# Side-chain chemistry of a minibinder for an Anayavirus recombinase domain

This site on the resolvase/invertase-type recombinase catalytic domain-containing protein from Anayavirus poses a mixed chemical problem. An exposed strand edge runs beside aliphatic side chains, bordered by acidic residues and several arginines. A binder has to cover the nonpolar surface while accommodating the polar groups around it.

Target sequence: MSEAVIELKADRQHGLTTALLDVALANARRGDLVVFWSPSSRESAEAFRMSRQLLDRQVVRVCAANGNQYVDYGSGGRVQFVWGRSREDVLCDTRTCGAAVYVFDDDHGSGAHIVRRNAMRDTRERARYF

Starting 64-residue minibinder: SAEDYVRDAIRLALRLNSTTVTLRPPDPEEVVRLLRAIPGVTPVLEPDGRINVYFDPEVVRRAQ

The starting design met the site with its first helix and first strand. Each variant was compared with the parent sequence, meaning the best design at that point. All structures and outcomes were computed, and none was confirmed by experiment.

## S1A+L12Q+N52G

Binder Leu12 lay against target Leu8, Ala19 and Val23, while Ser1 grazed target Arg116 and Asn52 made no consistent contact. Together, the substitutions sharply reduced predicted affinity. No reliable pose emerged. A polar amide in a hydrophobic patch was a plausible cause, although L12Q was not tested alone.

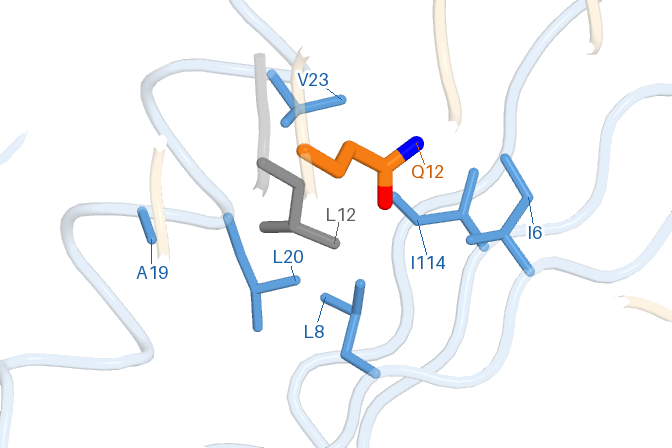
L12Q near target Leu8, Ala19 and Val23, with the old side chain gray, the new one orange and target residues blue. The close-ups each come from a single predicted structure, whose polar contacts are dashed; a bond that most other predictions lack is treated as absent in the text.

## L23W

Binder Leu23, on the first strand, rested on target Ile6. The L23W variant was predicted to bind far less tightly than the parent sequence. It could not be placed with confidence, perhaps because an indole was too bulky beside the paired strands.

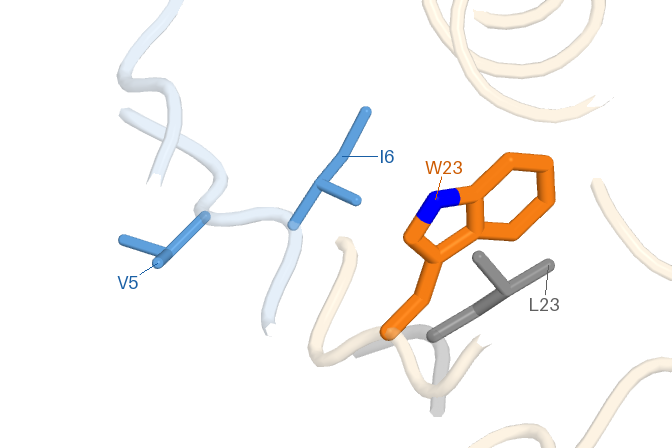
L23W beside target Val5 and Ile6.

## T22N

Binder Thr22 shared a backbone hydrogen bond with target Glu7. With T22N, the design ranked below the parent sequence in predicted binding. Its pose became uncertain. Asparagine favors strand geometry less than threonine does, which may have weakened the pairing.

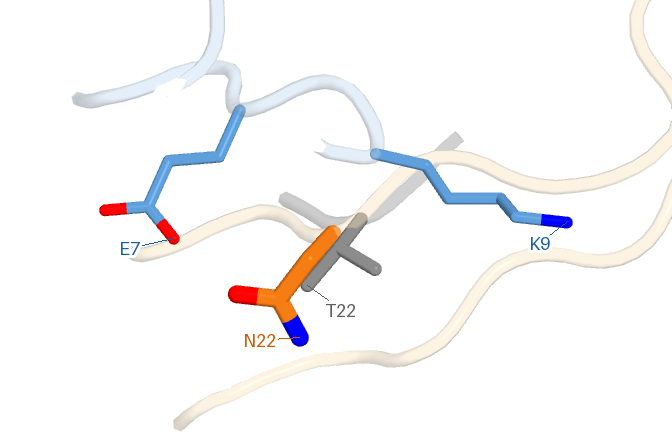
T22N beside target Glu7 and Lys9.

## S1A

Binder Ser1, at the amino terminus, only brushed target Arg116. S1A made for a better predicted binder and was carried forward. Ala1 had no persistent target contact, and binder Asp4 lost its salt bridge to target Arg30, so the contacts did not explain the gain.

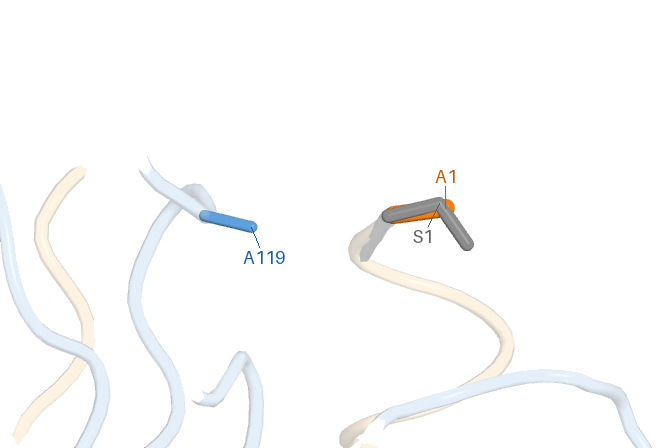
S1A with target Ala119.

## L23I

This substitution replaced binder Leu23, which contacted target Ile6, with its isomer. L23I reduced predicted affinity. Ile23 left target Ile6 and only skimmed Val5, and binder Arg24 stopped packing against target Glu7, although new helix contacts formed with target Arg30 and Arg116. Side-chain shape seemed to matter beyond hydrophobicity.

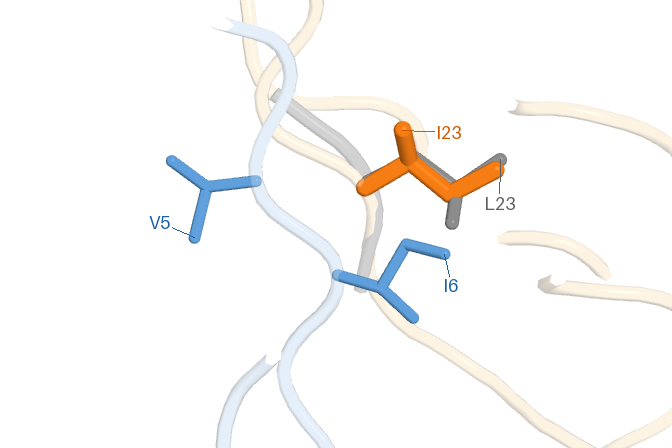
L23I beside target Val5 and Ile6.

## Y5L+D8E+P26A

Binder Tyr5 covered target Ala4, Val5 and Ile6 and hydrogen-bonded to the Val5 backbone. Binder Asp8 touched target Val23, hydrogen-bonded to Asn27 and paired with Arg30 and Arg116, while Pro26 met target Ser2 and Ala4. The modelled complex was less tight than that of the parent sequence.

Leu5 lost target Val5, Glu8 lost target Val23 and Arg30, and Ala26 made only glancing contacts. Any of these losses could have contributed.

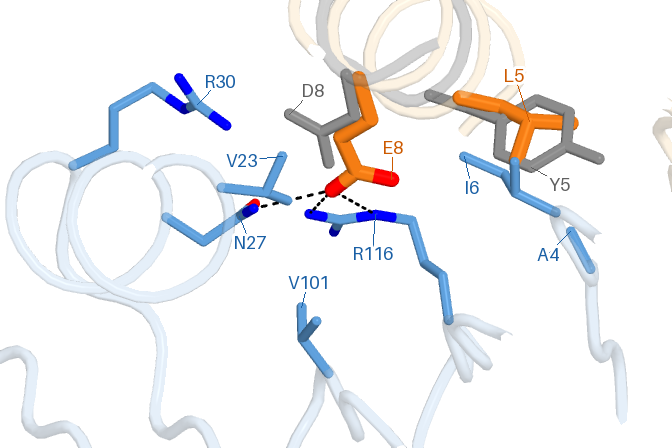
D8E and Y5L near target Ala4, Ile6, Asn27, Arg30 and Arg116.

## D4N+L12F+L16Y

Binder Asp4 grazed target Arg30 and Arg116. Both binder leucines contacted target Leu8 and Ala19, with Leu12 also reaching target Val23 and Leu16 meeting the target's own Leu16. The variant ranked below the parent sequence in predicted binding.

Asn4 lay against target Arg116, Phe12 traded target Val23 for Leu16 and Leu20, and Tyr16 added contacts, including hydrogen bonding to target Arg12. The larger rings may have fitted poorly despite their reach, but no substitution was isolated.

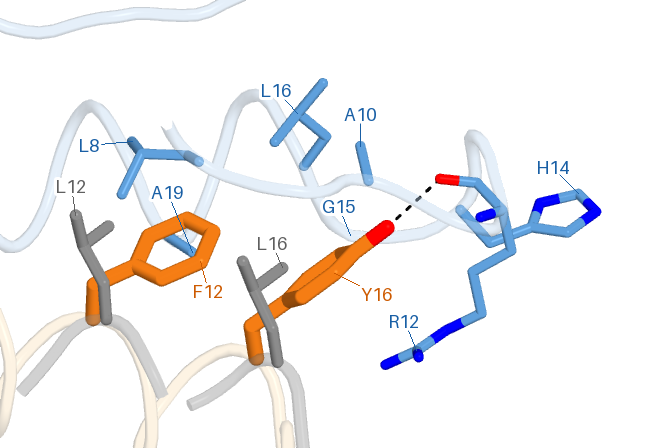
L16Y and L12F near target Leu8, Arg12, Leu16 and Ala19.

## P26K

Binder Pro26, in the loop after the first strand, sat against target Ser2 and Ala4. P26K made for a worse predicted binder. Lys26 contacted target Ser2 and Glu3 and hydrogen-bonded to Asn118, but left Ala4. A flexible charged chain was probably a poor exchange for compact nonpolar packing.

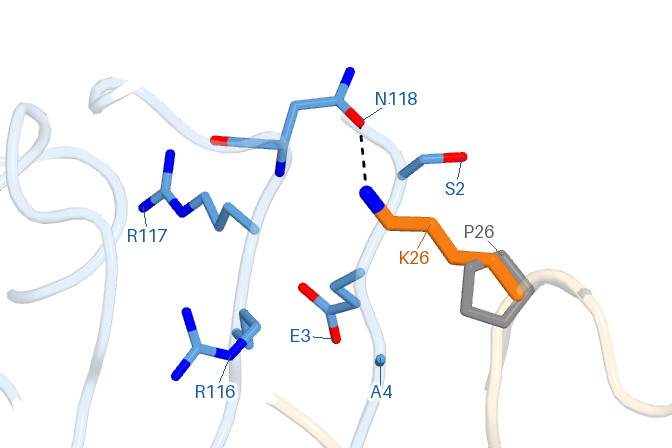
P26K near target Ser2, Glu3, Ala4 and Asn118.

## Y5H

Binder Tyr5 spanned target Ala4, Val5 and Ile6, with a hydrogen bond to the Val5 backbone. The Y5H substitution enhanced predicted affinity and joined S1A in the parent sequence. His5 kept the packing without that bond. Binder Asp4 gained a salt bridge to target Arg116, and binder Arg7 settled against target Arg30, suggesting that the smaller ring let the helix seat better.

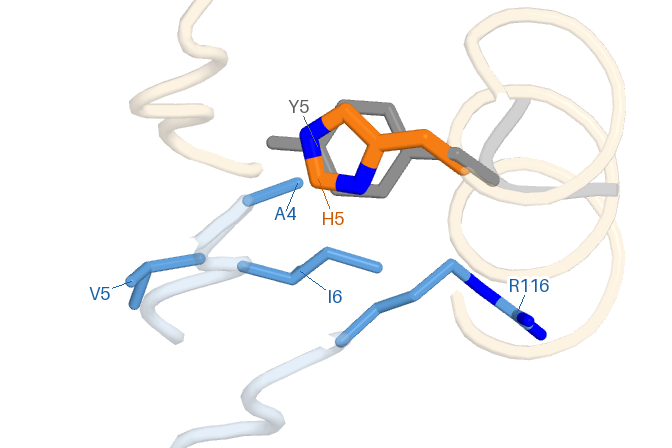
Y5H near target Ala4, Val5, Ile6 and Arg116.

## R7Q

Binder Arg7 lay against target Arg30 despite their like charges. The R7Q variant was predicted to bind far less tightly than the parent sequence. Gln7 hydrogen-bonded to target Arg30, but binder His5 lost packing with target Val5 and Ile6, as did binder Arg15 with target Asp22. Removing the apparent repulsion may have shifted the helix.

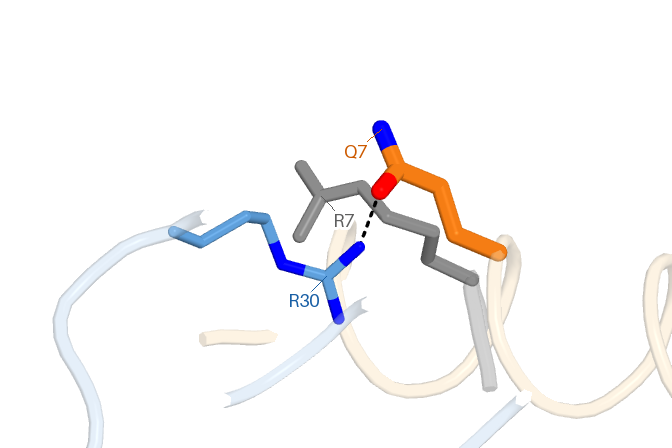
R7Q beside target Arg30.

## T20R

Binder Thr20, on the first strand, lightly touched target Lys9. With T20R, the design ranked alongside the parent sequence in predicted binding and was not retained. Arg20 made equally little contact, consistent with a peripheral position.

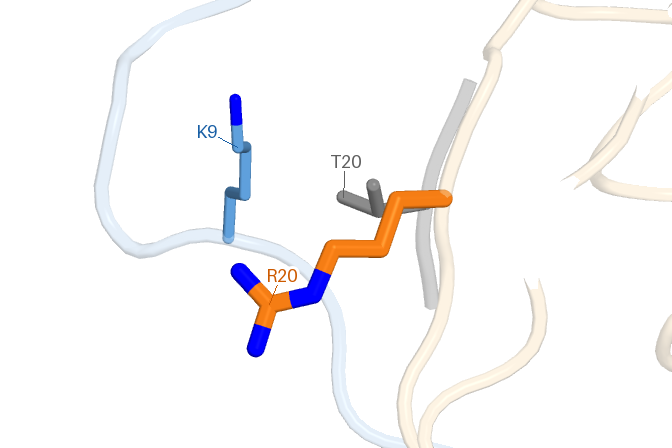
T20R beside target Lys9.

## T22S

Binder Thr22 paired with target Glu7 through the backbone, and serine removed only its methyl group. T22S made for a much worse predicted binder. The backbone bond survived, but binder His5 lost target Val5 and Pro26 lost target Glu3. As with asparagine, losing threonine's beta branch may have loosened the strand.

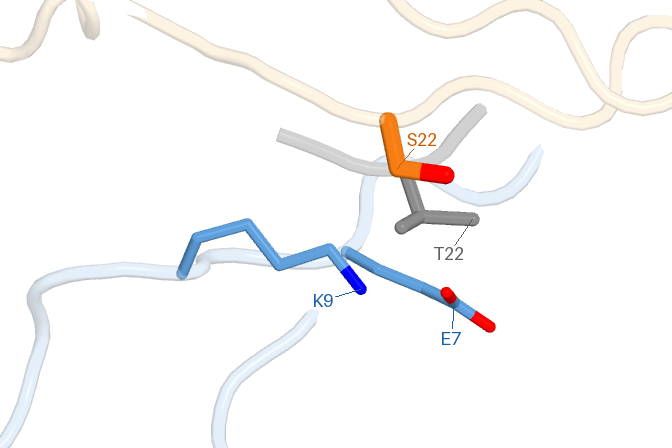
T22S beside target Glu7 and Lys9.

## A1S+L16A+S18A

Binder Ala1 grazed target Arg116, binder Leu16 contacted target Leu8, Leu16 and Ala19, and the binder's loop residue Ser18 had no stable partner. The substitutions enhanced predicted affinity, and all were carried forward, reversing S1A.

The new residues touched the target only lightly, but binder Leu12 now reached target Leu20. Less bulk at position 16 may have let it sit deeper, although the credit could not be assigned to any one change.

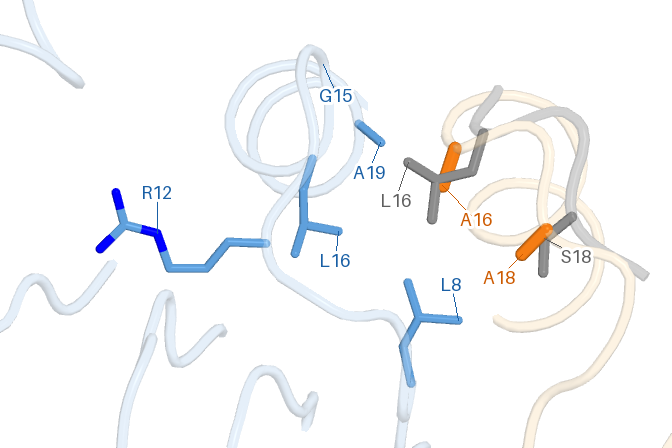
L16A and S18A near target Leu8, Leu16 and Ala19.

## S1G

The restored binder Ser1 again skimmed target Arg116. The S1G variant was predicted to bind about as tightly as the parent sequence, which was kept. Gly1 had no lasting contact, suggesting that the terminus contributed little directly.

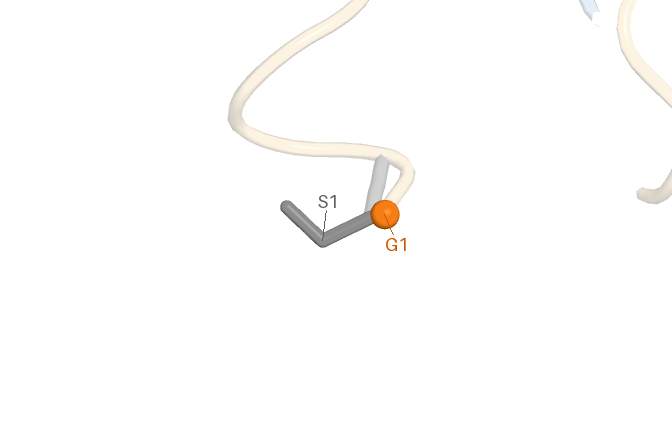
S1G, with no target residue close enough to draw.

## D8L

Binder Asp8 touched target Val23, hydrogen-bonded to Asn27 and formed salt bridges with Arg30 and Arg116. With D8L, the design ranked far below the parent sequence in predicted binding. No dependable pose remained, probably because leucine could satisfy none of those polar partners.

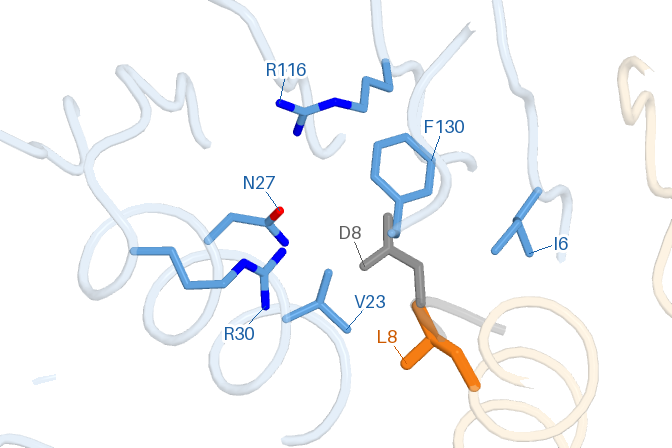
D8L near target Val23, Asn27, Arg30 and Arg116.

## R15A+L23V+P26V

Binder Arg15 rested on target Ala19 and Asp22, Leu23 on target Ile6, and Pro26 on target Ala4. The combination left predicted binding essentially unchanged and was not adopted. Binder Ala15 and Val23 kept the same partners, while Val26 covered target Ser2, Glu3 and Ala4. Preserved packing may explain the tolerance, though opposing effects could have cancelled.

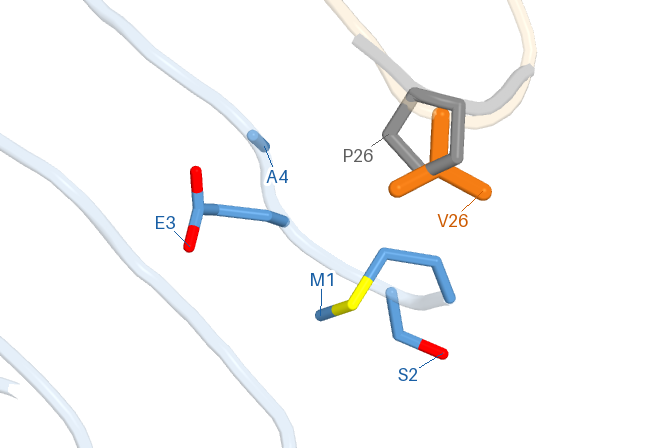
P26V near target Met1, Ser2, Glu3 and Ala4.

## Y5H+L16A+S18A and what the target wants

The best design differed from the start by Y5H+L16A+S18A. It ranked far above the start in predicted binding, with a confidently modelled interface.

Final sequence: SAEDHVRDAIRLALRANATTVTLRPPDPEEVVRLLRAIPGVTPVLEPDGRINVYFDPEVVRRAQ

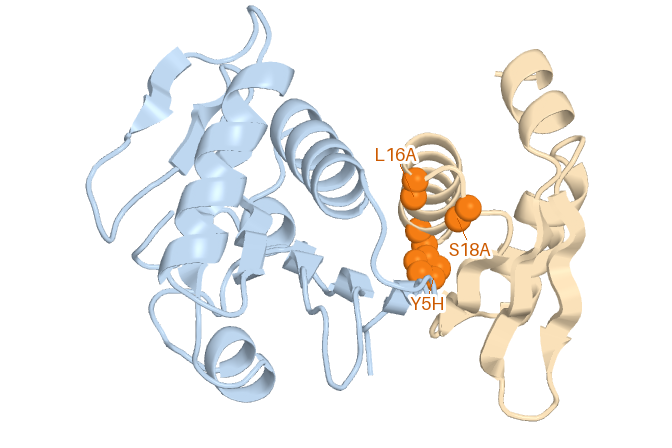
The final complex, with the target pale blue, the binder pale orange and the Y5H+L16A+S18A side chains as orange spheres.

On the binder helix, the predictions favor aspartate at position 8, facing target Asn27, Arg30 and Arg116, and histidine at 5, over target Ala4 to Ile6. They favor keeping binder Arg7 despite the nearby positive charge. Leucine at 12, against target Leu8, Ala19, Leu20 and Val23, and alanines at 16 and 18 are supported only by combined substitutions. Binder Asp4 and Arg11 formed salt bridges with target Arg116 and Asp22, respectively, but neither was tested alone.

Along the binder strand, positions 22 and 24 paired with the backbone of target Glu7 and Val5. Here the predictions favor threonine at 22, an aliphatic residue at 23 that reaches target Ile6, and a compact nonpolar residue in the loop at 26. They disfavor serine or asparagine at 22, tryptophan or isoleucine at 23, lysine at 26, leucine at 8, and probably polar or aromatic residues at 12. Extra hydrogen bonds alone were a poor guide to predicted affinity.